Engineer: How does a small helical protein grip exposed β-strands, where greasy side chains lie among charges and backbone groups that water already satisfies? The target is a YtkA-like domain-containing protein from Bacillaceae.

Target sequence: MEVISTNTKSKDQDISMTLHHSVKNQDIYVECIVTPNFKFKENSKAKKEGEGQVIVYVDNKKWGSFAKGAFILKGVPKGEHILTVKLLHNDETEYGVEQTIQVEI

Starting minibinder: MEEEELIELINKFYEKTSISEEIYRKLLKKVKSGDKRFRKFLRKYYKKGGKSWLELMIEIEELLEEEE

Co-folded model of the target and the binder:
Amino acid sequence: MEVISTNTKSKDQDISMTLHHSVKNQDIYVECIVTPNFKFKENSKAKKEGEGQVIVYVDNKKWGSFAKGAFILKGVPKGEHILTVKLLHNDETEYGVEQTIQVEI
Amino acid sequence: MEEEELIELINKFYEKTSISEEIYRKLLKKVKSGDKRFRKFLRKYYKKGGKSWLELMIEIEELLEEEE
């Protein structure tokens, strides 16, 4: 009989993130859907599970952070890029959830 | 009654997206003015229940660019 870790089942909250994007001219429109019961917030002083923001990298360089589920990356250079979106708590620690997509501008 | 529903949509749009306060106020003004074309445009997105914030952001930017 295998030992099952019951603590992970009863106390774990699975956070998942889905990205949608669209390119128009040199702008990337991004929608970040985080489930379940996630709330985007700008306050960075307190760590609260189920709240936070995203940090966005373009070609491994920080582009910006957003406390909204839909946002625009304006003025991205022409060419192919790797977009990485990471989910953060309000204190900027990571949930451990990220998505990477390839876009062409 | 319809006006209130469209205002609620615009409020959620502003809450959930990075649109500017200037754009937000323009959208409210257009709804309150009774612009029938604009209200018909918004009803499309109201029926989607907020599943198309990305598409709405794109189309709003295009719509406001045309009005320049």

Analyst: It has to replace that water with well-fitted packing and hydrogen bonds. All structures and outcomes here are computed, not measured. Each trial is compared with the template, the best design so far. Residues belong to the binder unless I assign them to the target.

Engineer: What does T17R/W53H do?

Analyst: It is predicted to impair binding severely. Loop residue T17 originally rests against target A70, while W53 in helix 4 grazes target E31 and A70. The variant has no reliable placement. Arginine may crowd the loop, but either swap could be responsible.

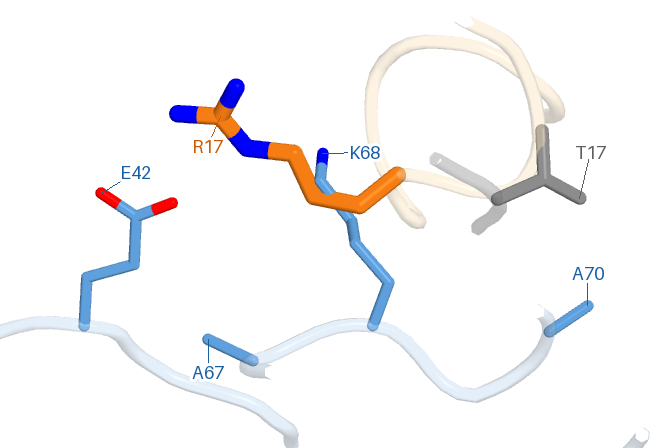
T17R overlaid on the earlier pose, with the old side chain gray, the new one orange, and target residues including K68 and A70 blue. In every panel, a dashed line is a polar contact in that particular model; the text follows the consensus of the predictions, so the two can differ.

Engineer: And S52G/L54I?

Analyst: Predicted binding is improved, making this the template. In helix 4, I54 keeps leucine's contacts with target H20, H21, Y29, V30 and E31. Loop residue G52 now brushes target E31, while E65 loses its salt bridge to target K24. Isoleucine's branching may fit better, or glycine may ease the turn.

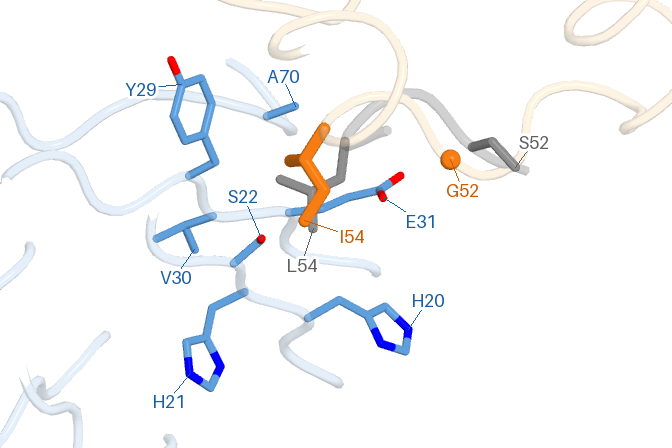
S52G/L54I near target H20, H21, Y29, V30 and E31.

Engineer: What about K16M/G52S/E61S?

Analyst: Predicted binding is essentially unchanged, so the template stays. Position 16 bonds to target G69 and A70 through its backbone, which methionine preserves. S61 gives up a hydrogen bond to target Y29 but removes a negative charge near target D27, possibly an even trade.

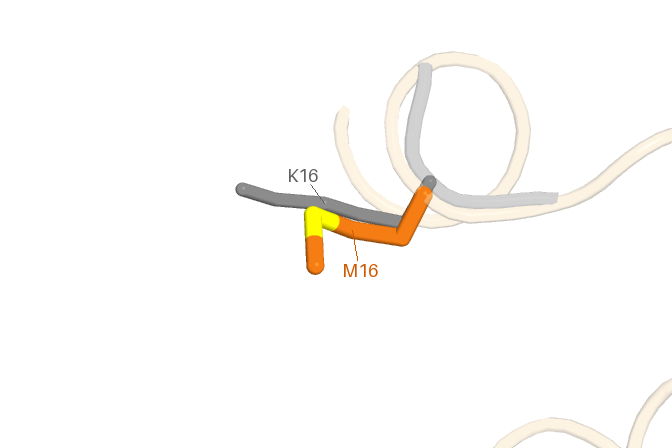
K16M, with no target residue close enough to draw.

Engineer: How does K32R/G49E/E68Q fare?

Analyst: It ranks higher and becomes the template. None of these positions, in helix 2 and the loops, steadily touches the target before or after. Elsewhere, W53 gains a backbone hydrogen bond to target E31, and E61 no longer sits near target D27, so the benefit may be indirect.

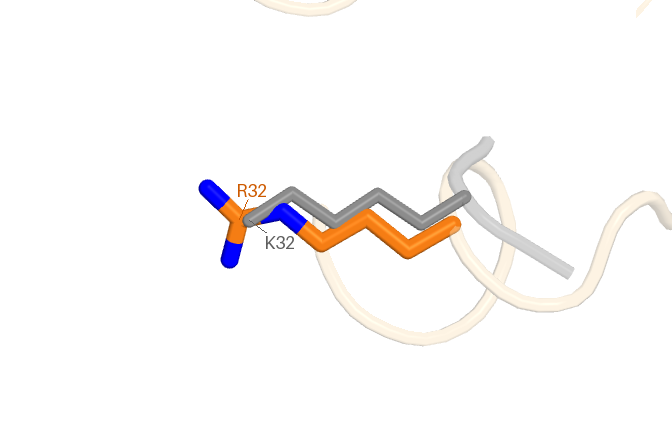
K32R, with no target residue in drawing range.

Engineer: What happens with Y14V/G52A?

Analyst: Predicted binding is sharply reduced. Position 14 in helix 1 keeps its backbone bond to target K68, and A52 gains packing against target H20. These contacts don't explain the drop; losing tyrosine's bulk might destabilize the binder itself.

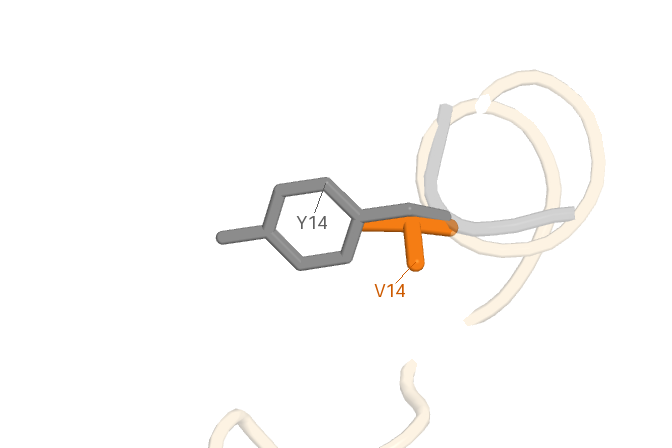
Y14V, with no target residue near enough to show.

Engineer: And E15Q/E62Y/E65K?

Analyst: That ranks lower. Q15 retains the backbone bond to target K68, but helix 4 loses E62's salt bridge and E65's light contact with target K24. Removing both acids plausibly makes this surface less suited to a lysine.

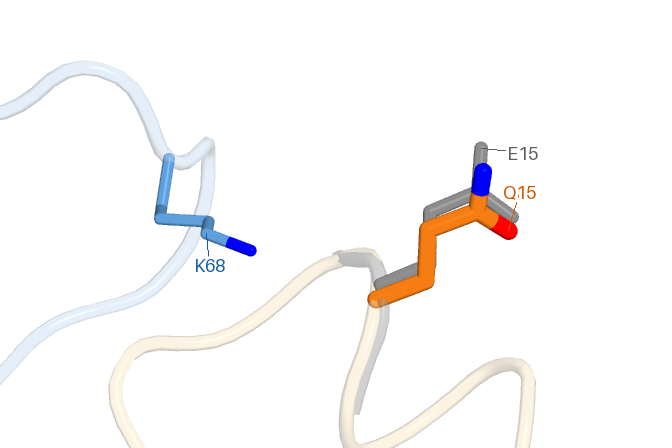
E15Q beside target K68.

Engineer: What comes of K16W/G52K/M57L?

Analyst: It is predicted to weaken binding. W16 adds contacts with target E31, F40 and G69, and K52 reaches target H20, but L57 lacks methionine's contact with target A70. The added contacts may not compensate for a poorer fit.

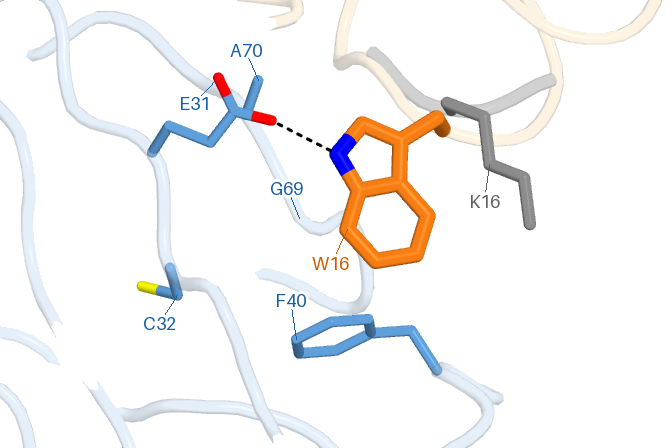
K16W among target E31, F40, G69 and A70.

Engineer: How about T17Y/S18I/W53H?

Analyst: It ranks far lower, with no dependable pose. In the template, S18 pairs backbones with target A70 and lies against target F71, while W53 engages target E31. Bulkier loop residues could disrupt that pairing, though W53H again clouds the cause.

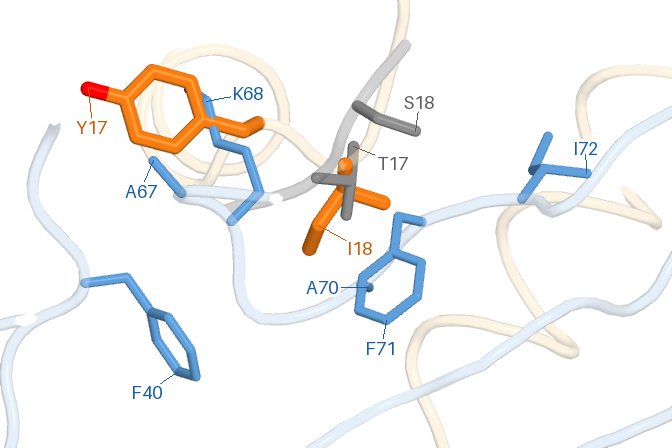
T17Y/S18I overlaid on the earlier pose near target K68, A70 and F71.

Engineer: What does E15D/T17I give?

Analyst: A large loss of predicted binding. E15's backbone bond to target K68 and T17's contact with target A70 give way to an uncertain pose, even with W53 retained. Isoleucine branches like threonine, so threonine's smaller size or hydroxyl may matter, although aspartate could also unsettle helix 1.

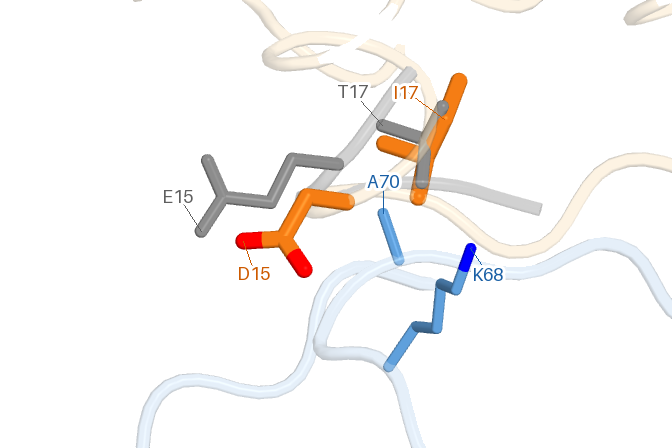
E15D/T17I beside target K68 and A70.

Engineer: And the trial with E15Q/I58V/E65R?

Analyst: It ranks about level and isn't kept. In helix 4, the smaller V58 still meets target Y29 and adds target M1. E62's salt bridge to target K24 disappears, perhaps offset by new E61 packing and a T17 backbone bond to target K68.

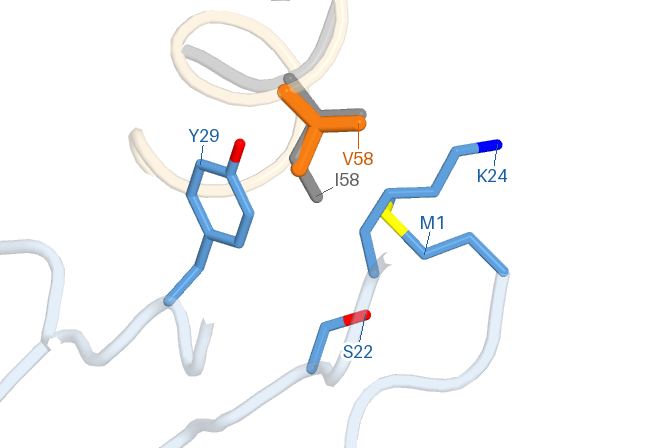
I58V near target M1, K24 and Y29.

Engineer: Where does W53K/M57W/I58Y land?

Analyst: Far lower in the ranking, without a trustworthy pose. The original helix 4 residues cover target E31, Y29, A70, F71 and I72. Larger rings at 57 and 58 may overfill that space, while lysine removes the broad aromatic surface at 53.

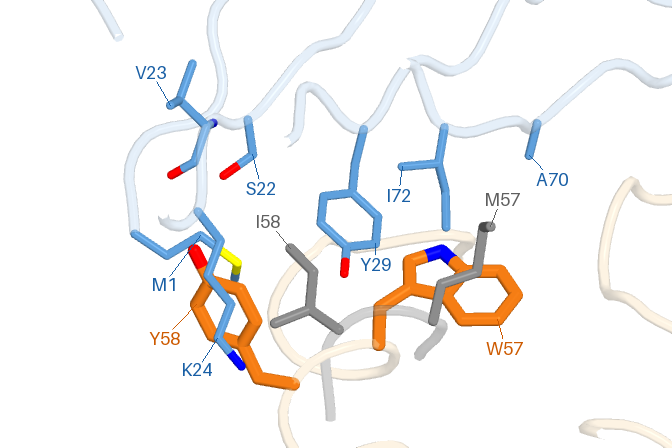
M57W/I58Y overlaid on the earlier pose near target Y29, A70 and I72.

Engineer: What about Y14F/I54L/E62N?

Analyst: Predicted binding is reduced. F14 keeps the backbone bond to target K68, L54 covers much the same patch plus target V3, and N62 replaces the salt bridge to target K24 with a hydrogen bond. Leucine's shape or the lost charge could contribute.

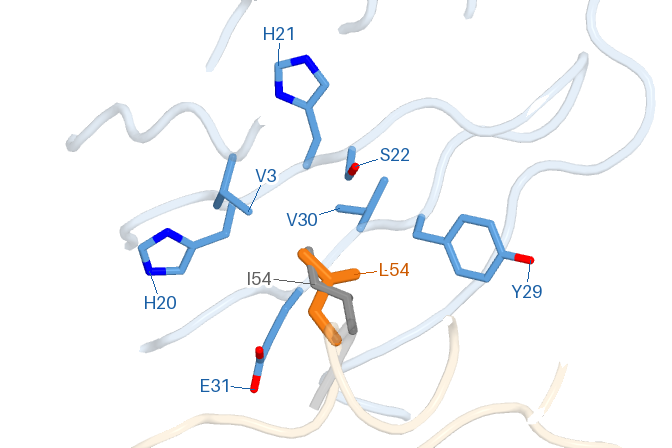
I54L among target V3, H20, H21 and Y29.

Engineer: And I54T/E65R?

Analyst: This pair is predicted to impair binding. T54 keeps target Y29, V30 and E31 but loses target H20 and H21, and R65 makes no lasting contact. Since E65R also appears in a neutral trial, the smaller, more polar threonine is the likelier cause.

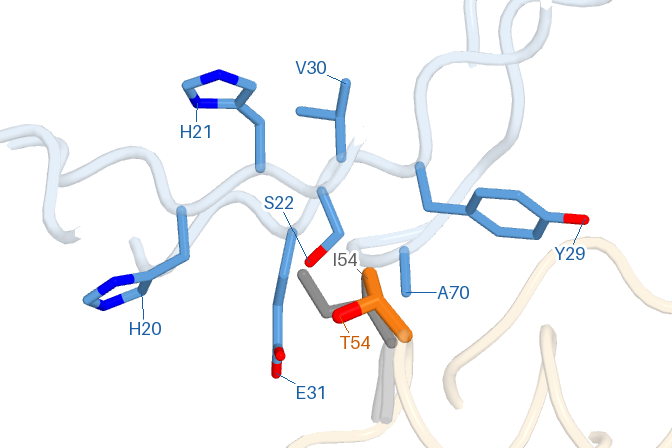
I54T near target H20, H21, Y29 and E31.

Engineer: How does T17I/E62R/E65F do?

Analyst: It ranks much lower. The template's contacts with target A70 and K24 give way to an unresolved pose. Arginine could repel target K24, and T17 is again replaced by something larger, but neither effect is isolated.

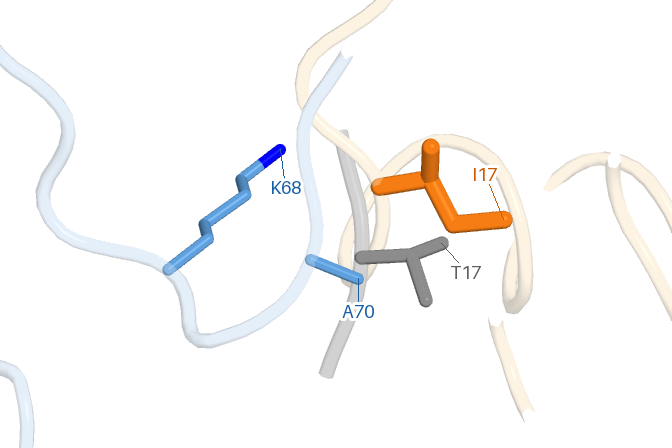
T17I beside target K68 and A70.

Engineer: What follows from K16N/F41I/E55P?

Analyst: It is predicted to strengthen binding, and all three swaps enter the template. N16 keeps the backbone pairing with target A70 but not G69, and the backbone bond to target K68 shifts from E15 to T17. Positions 41 and 55 make no stable target contact either way. Proline may suit the start of helix 4, and I41 may repack helix 3.

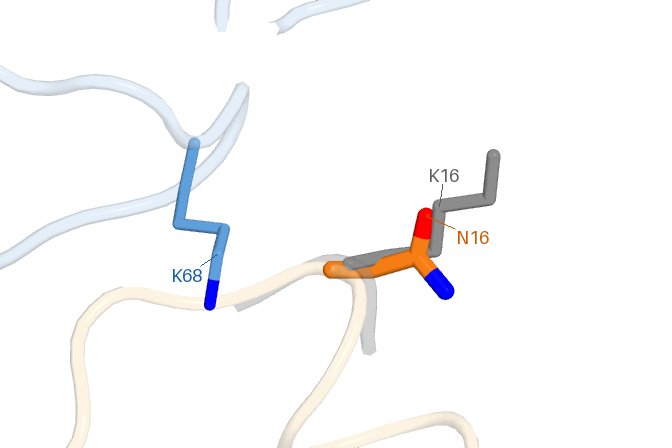
K16N near target K68.

Engineer: And L56I/L63A?

Analyst: Predicted binding is reduced. Neither helix 4 position holds a target contact before or after, yet the bond to target K68 returns from T17 to E15. The leucines may support the fold behind the interface.

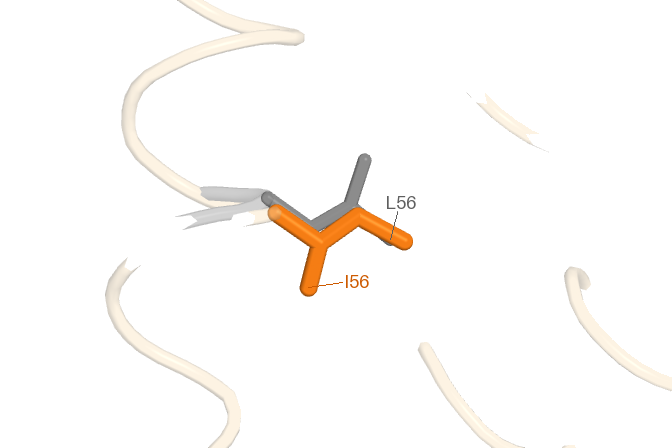
L56I, with no target residue close enough to draw.

Engineer: What does E15D/M57E/E65D do?

Analyst: It is predicted to weaken binding greatly, leaving no credible pose. M57 normally nestles against target Y29, A70 and F71, where burying a carboxylate would probably be costly. E15D, also present in an earlier steep drop, may contribute.

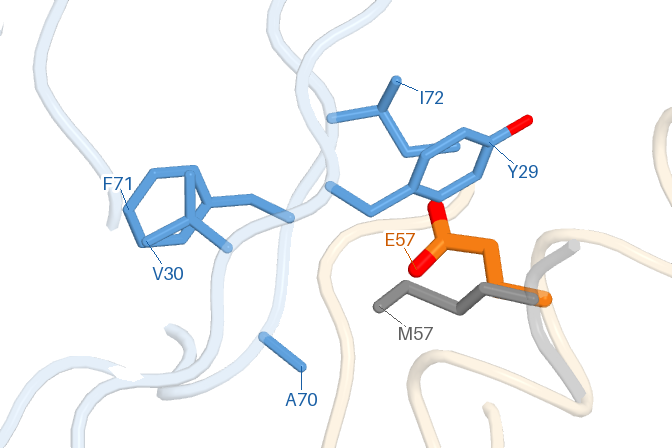
M57E overlaid on the earlier pose near target Y29, A70, F71 and I72.

Engineer: How about L9V/K12R/L42F?

Analyst: Predicted binding is about the same, and the template stands. These positions in helices 1 and 3 lack steady target contacts in both designs. K51 gains packing against target I33, without evident benefit.

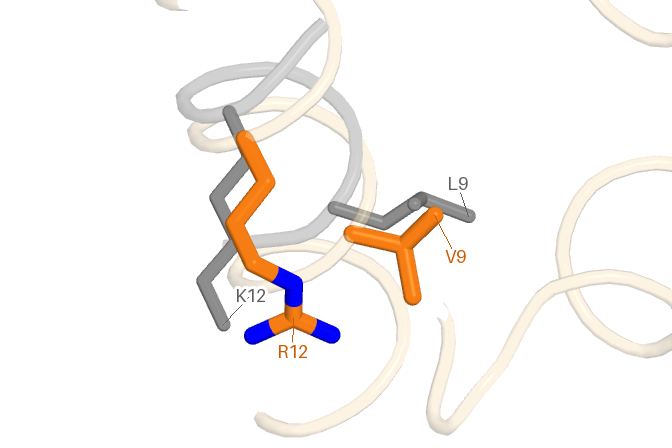
L9V/K12R, with no target residue in drawing range.

Engineer: Which design is best overall?

Analyst: The one carrying K16N/K32R/F41I/G49E/S52G/L54I/E55P/E68Q. It ranks far higher than the start, with a confidently predicted interface.

Its sequence: MEEEELIELINKFYENTSISEEIYRKLLKKVRSGDKRFRKILRKYYKKEGKGWIPLMIEIEELLEEEQ

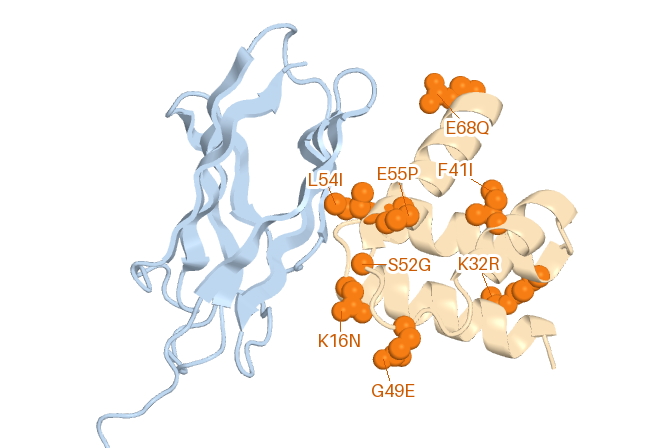
The whole final complex, with the target pale blue, the binder pale orange, and side chains that differ from the start as orange spheres.

Engineer: So what does this target want from a binder?

Analyst: The predictions favor two anchors. One is backbone hydrogen bonding, from N16 and S18 to target A70 and from Y14 and T17 to target K68. Position 16 accepts several side chains, whereas small, polar residues look safest at 17 and 18.

The other is the hydrophobic face of helix 4: aromatic W53 against target E31, branched I54 across target H20, H21, Y29 and V30, flexible M57 over target Y29, A70 and F71, and an aliphatic residue at 58 against target Y29. Alongside it, acidic E61 and E62 pair with target K74 and K24, though these acids appear more negotiable.

Because the swaps come in groups, individual preferences remain inferences. The predictions favor keeping Y14 and the supporting leucines, and avoiding extra bulk at 17, a small polar residue at 54, and a charge or large ring at 57.